# Nanobody substitutions against a NifX-family protein from Sharpea

The nanobody covered a short helix and the adjoining loops of its target, a predicted Fe-Mo cluster-binding protein of the NifX family from Sharpea. This surface ran from exposed backbone, across hydrophobic side chains, to a polar, acidic end.

Target sequence: MKIAVPFENENVYSDFGSAKQFKVYNIEDQSIKSTQILDTKGIKFGALAVLLNEHDVKLVLLDEVSKGSASALKTNGIQYEEHVTGNCDSCVKEYLSREE

Starting nanobody: QVQLQESGGGLVQAGGSLRLSCAASGSTFTIFSMGWYRQAPGKEREQVAGILIDGSTKYADSVKGRFTISRDNDTVYLQMNSLKPEDTAVYYCAARPIINYETGLLEDYWGQGTQVTVSS

Residues are numbered sequentially along each chain, without an antibody scheme. Initially, the binder's CDR1 and CDR2 loops gathered around target Glu54 and His55, while CDR3 met target Gly46, Ala47 and Val50. All structures and effects were computed, and none was confirmed by experiment. Each round was compared with the parent sequence, the best design at that point.

## Round 1: S33G + G104Q

S33G + G104Q was predicted to impair binding. Binder Gly33 lost serine's hydrogen bond to target Glu54. Binder Gln104, replacing a glycine that only skimmed the surface, lay against target Gly46, Val50 and Ala72 and hydrogen-bonded to Asn76. These gains apparently did not offset the costs, which included lost CDR2 packing.

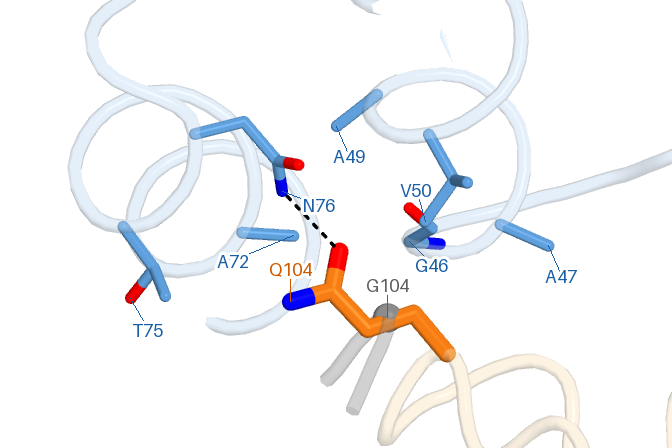
G104Q beside target Gly46, Val50, Ala72 and Asn76, with the old side chain gray, the new one orange and target residues blue. Only one of the repeated predictions is pictured each time, with dashes for its possible hydrogen bonds; only those that persist from model to model count as bonds in the text.

## Round 2: L106D

With L106D, the modelled interaction got much weaker. Binder Leu106 had rested on target Val50, and the variant could not be placed reliably. A carboxylate was probably costly beside this hydrophobic surface.

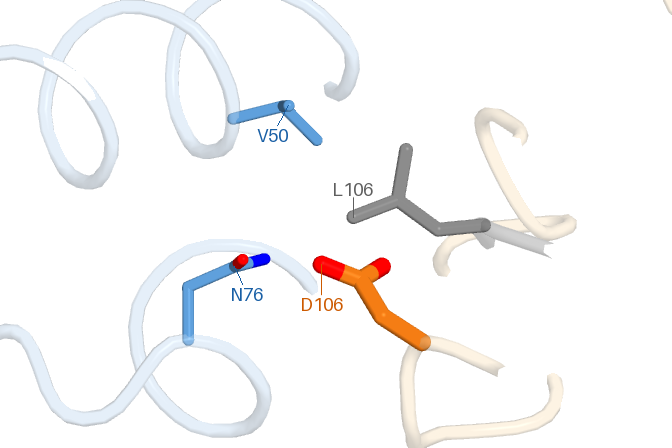
L106D near target Val50 and Asn76.

## Round 3: Y101M

Y101M was predicted to improve binding greatly and was carried forward. In CDR3, Met101 kept tyrosine's backbone hydrogen bonds to target Gly46 and Ala47 and added packing against Ile43, Lys44 and Ala47. Binder Ile31 also reached target Ile43. The flexible, nonpolar methionine probably followed the target loop more closely than a rigid ring could.

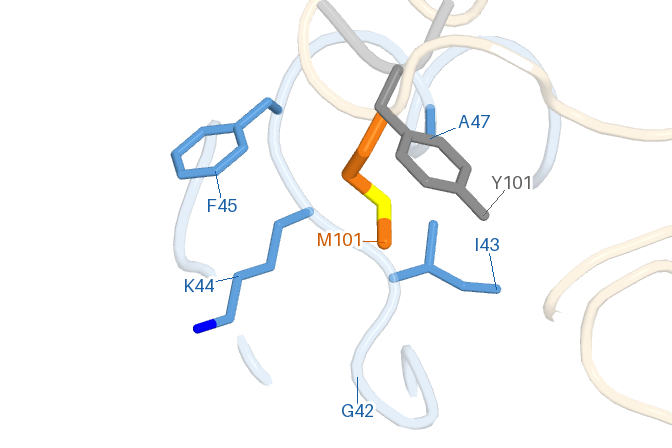
Y101M beside target Ile43, Lys44 and Ala47.

## Round 4: D54E

D54E left predicted binding essentially unchanged and was not retained. The longer CDR2 side chain preserved packing on target Leu51 and His55 and the hydrogen bond to His55. It also reached target Leu38 and Lys41, without evident benefit.

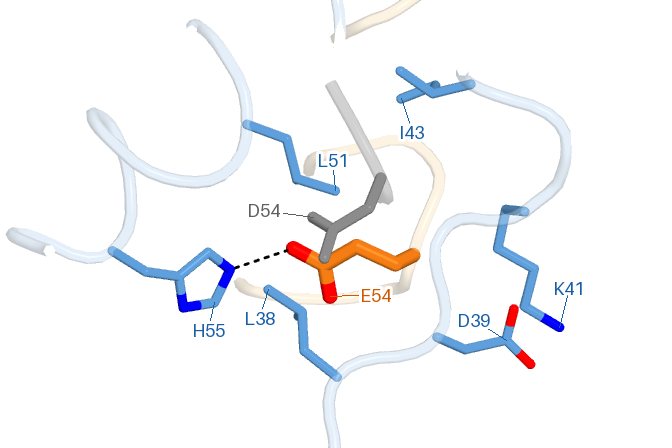
D54E among target Leu38, Lys41, Leu51 and His55.

## Round 5: L52F + M101E

L52F + M101E made the modelled interaction much weaker, and no dependable arrangement of the complex emerged. Binder Leu52 had contacted target Glu54 and His55, and binder Met101 the loop around target Ile43. Either added bulk at the first site or charge at the second could have been responsible.

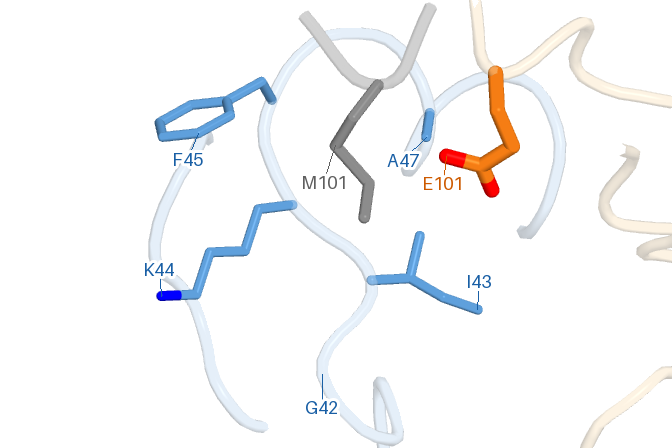
M101E overlaid on the parent's pose, near target Ile43, Lys44 and Ala47.

## Round 6: S56Y + I99L

The modelled interaction got stronger with S56Y + I99L, and both entered the parent sequence. Binder Tyr56 packed against target His55, which serine had only grazed, while position 99 made no lasting contact before or after. Binder Phe32 settled onto target Val50, Leu51 and Glu54, although binder Ile31, Ser33 and Leu52 each lost a contact. The new aromatic packing may explain the gain, but neither substitution was tested alone.

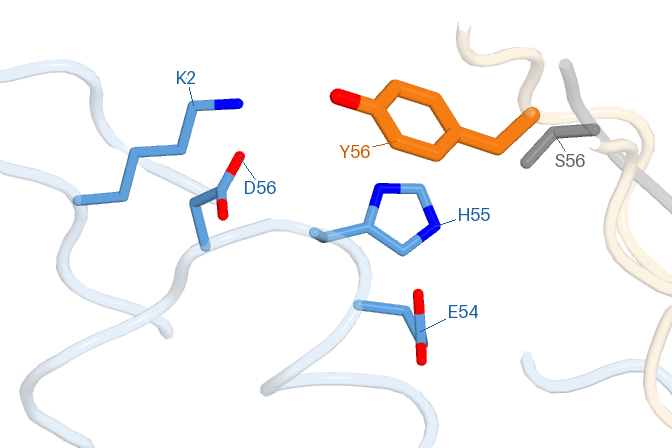
S56Y near target Glu54, His55 and Asp56.

## Round 7: Y56S + M101Y

Y56S + M101Y, restoring two starting residues, was predicted to impair binding severely. Binder Ser56 scarcely reached target His55, and binder Tyr101 kept its backbone bonds but lost target Ile43 and Lys44. The nanobody shifted and its Phe32 lost its packing, so the contacts gained earlier were largely undone.

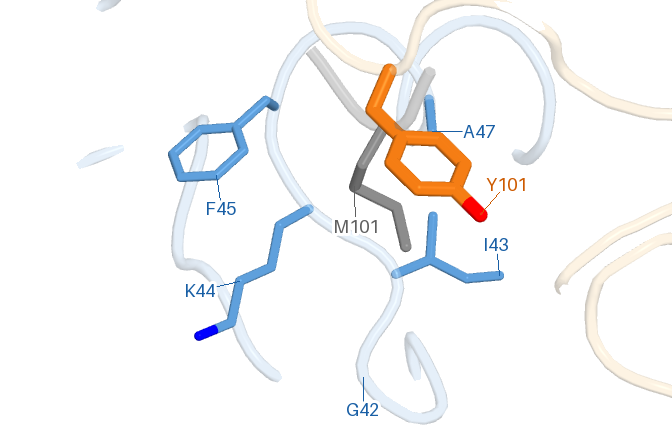
M101Y beside target Ile43, Lys44 and Ala47.

## Round 8: M101F + L106I

M101F + L106I weakened the modelled interaction. Binder Phe101 retained the backbone bonds and contact with target Ile43 and Lys44, but no longer packed against Ala47. Binder Ile106 engaged target Val50 more closely than leucine had. A poorer fit of the ring was a plausible cause, though not an isolated one.

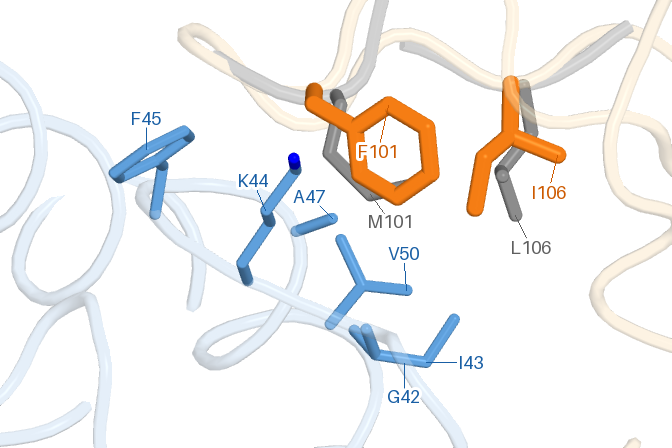
M101F + L106I with target Ile43, Lys44, Ala47 and Val50.

## Round 9: Y56I + M101L

For Y56I + M101L, the modelled interaction got far weaker. Binder Ile56 still touched target His55, but binder Leu101 lost methionine's packing and kept only the backbone bond to target Ala47. Binder Phe32 lost some packing, and binder Lys58 its salt bridge to target Glu54. Contacts regained nearby apparently did not compensate.

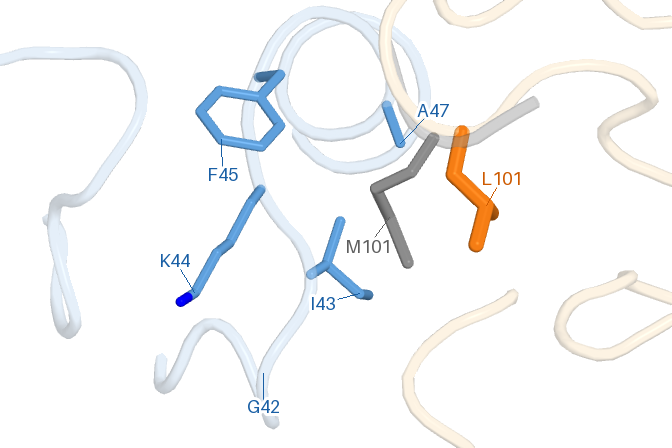
M101L near target Ile43, Lys44 and Ala47.

## Round 10: D54T + M101L

D54T + M101L was predicted to impair binding. Binder Thr54 maintained the hydrogen bond to target His55 and added contact with Leu38 and Leu51. Binder Leu101 held both backbone bonds but lacked methionine's packing, suggesting that hydrophobicity alone was insufficient there.

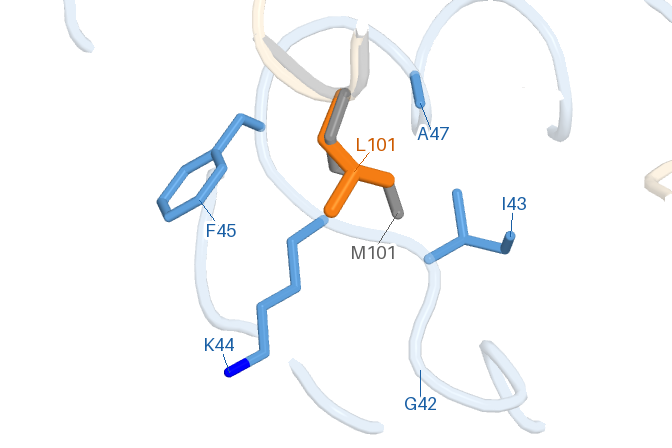
M101L alongside target Gly42 to Phe45 and Ala47.

## Round 11: F32Y + Y56L

A large loss of predicted binding followed F32Y + Y56L. Binder Tyr32 lost phenylalanine's contacts with target Val50, Leu51 and Glu54, and binder Leu56 only brushed target His55. The disturbance extended to binder Met101, which came away from target Ile43 and Lys44.

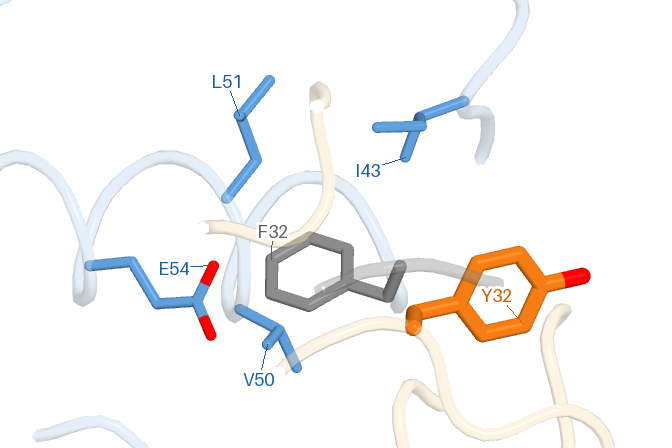
F32Y near target Val50, Leu51 and Glu54.

## Round 12: G104S

G104S alone was predicted to impair binding greatly. Like glycine, binder Ser104 made only glancing contact, yet binder Met101 lost its backbone bond and packing with target Ala47. Glycine may have allowed a CDR3 conformation that residues with side chains adopt less easily.

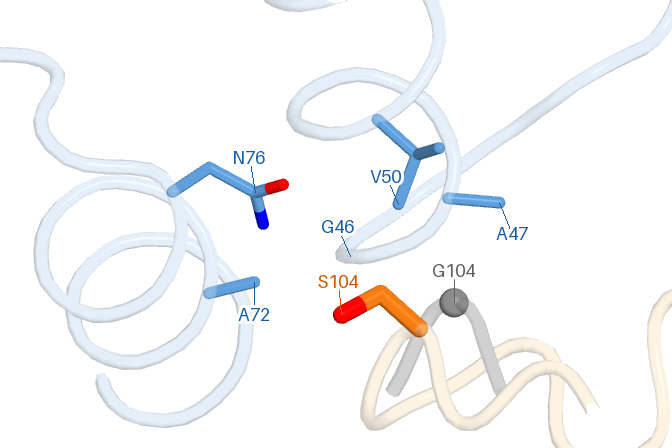
G104S near target Gly46, Ala47, Val50 and Ala72.

## Round 13: R96V + M101T

The modelled interaction became much weaker with R96V + M101T. Binder Val96 lost arginine's marginal contact with target Glu54, along with its complementary charge. Binder Thr101 kept the backbone bonds and contact with target Lys44, but traded packing on Ile43 and Ala47 for Phe45. Either change could have contributed.

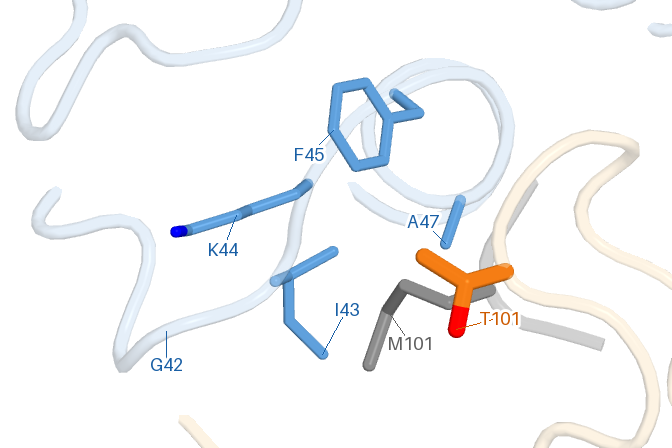
M101T beside target Ile43, Lys44, Phe45 and Ala47.

## Round 14: K58H + G104Y

K58H + G104Y was predicted to impair binding sharply. Binder His58 lost lysine's salt bridge and hydrogen bond to target Glu54. Binder Tyr104 spread across target Gly46, Ala47, Val50 and Ala72 and hydrogen-bonded to Thr75, but binder Glu102 lost its backbone bond to target Gly46. The lost polar contacts may have outweighed the broader packing.

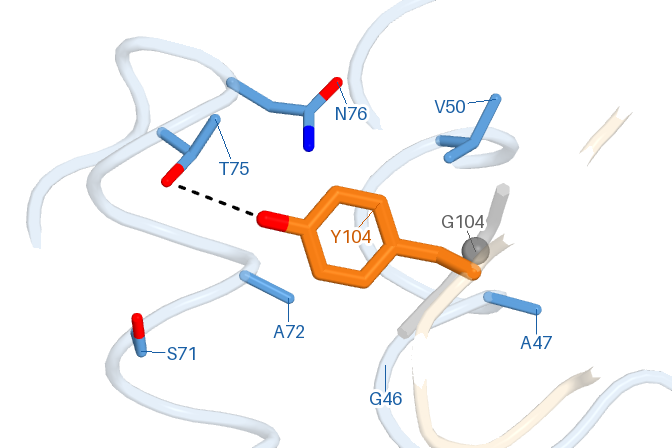
G104Y among target Gly46, Val50, Ala72 and Thr75.

## Round 15: K58S + M101L

With K58S + M101L, the modelled interaction got weaker. Binder Ser58, short and neutral, made neither of lysine's bonds to target Glu54. Binder Leu101 again kept the backbone bonds without the packing, so both ends of the interface lost contacts.

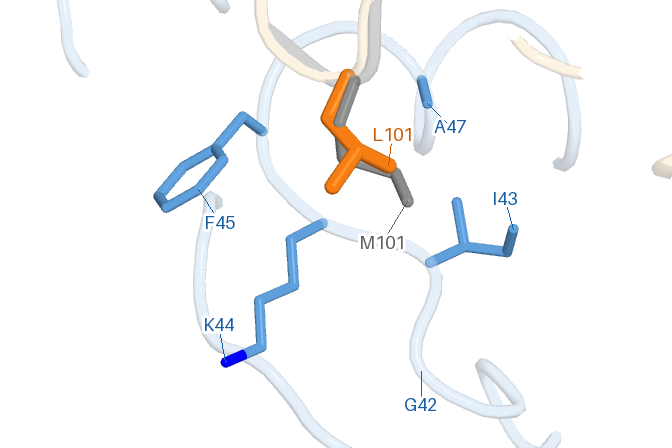
M101L with target Ile43, Lys44 and Ala47.

## Round 16: P97V + D108T

P97V + D108T was predicted to improve binding, and the variant became the parent sequence. Neither CDR3 position held a stable target contact before or after, so contacts did not explain the gain. An indirect effect on loop shape or charge was possible.

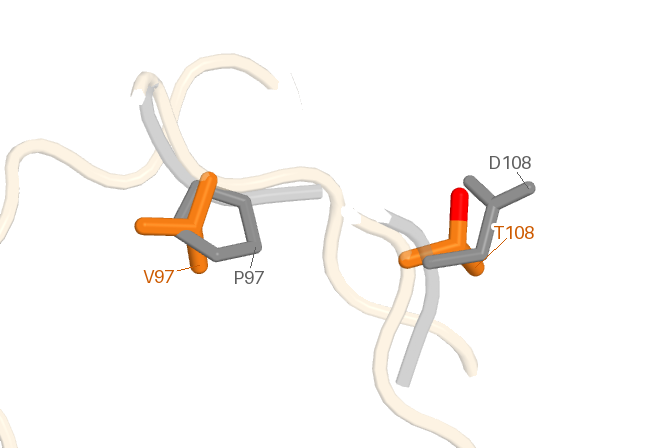
P97V + D108T, with no target residue close enough to draw.

## Round 17: F32Y + Y56F

F32Y + Y56F made the modelled interaction far weaker. Binder Tyr32 still lay against target Val50, Leu51 and Glu54, and binder Phe56 against target His55, leaving no explanation in the contacts. A hydroxyl near the hydrophobic patch may have been unfavorable, consistent with round 11, but both rounds also removed binder Tyr56.

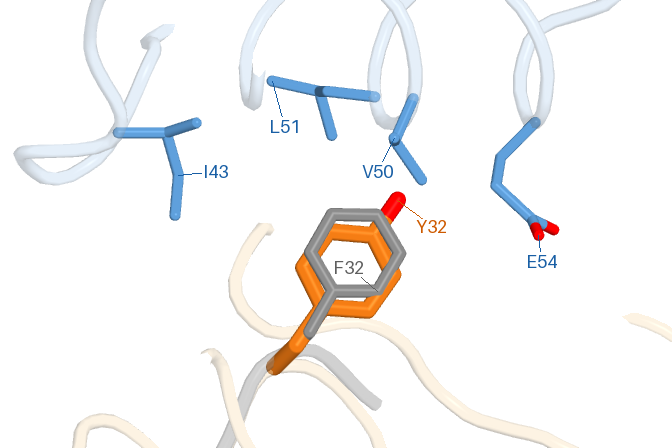
F32Y beside target Ile43, Val50, Leu51 and Glu54.

## The final design and the target's preferences

The best design came from round 16 and carried S56Y + P97V + I99L + Y101M + D108T. It was predicted to bind far better than the starting nanobody, with a confidently modelled interface.

Final nanobody: QVQLQESGGGLVQAGGSLRLSCAASGSTFTIFSMGWYRQAPGKEREQVAGILIDGYTKYADSVKGRFTISRDNDTVYLQMNSLKPEDTAVYYCAARVILNMETGLLETYWGQGTQVTVSS

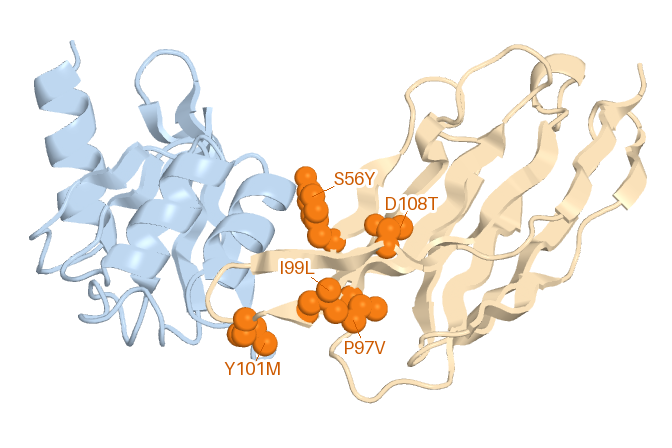
The final complex, with the target pale blue, the binder pale orange and substituted side chains as orange spheres.

At the target's loop, the predictions favored a flexible, unbranched, nonpolar side chain: binder Met101, packed against target Ile43, Lys44 and Ala47. Backbone hydrogen bonds from binder Met101 and Glu102 secured the start of the target helix.

Along that helix, they favored designs with a nonpolar ring, binder Phe32, over target Val50 and Leu51. Target His55 took aromatic packing from binder Tyr56 and a hydrogen bond from binder Asp54, where glutamate served about as well. Target Glu54 paired with the positive charges of binder Lys58 and Arg96.

The clearest things to avoid in the binder were aspartate at position 106 and even a small side chain in place of Gly104. Replacing binder Phe32, Tyr56 or Lys58 was also disfavored, though only tested in pairs. Extra contacts at the rim did not by themselves ensure stronger predicted binding.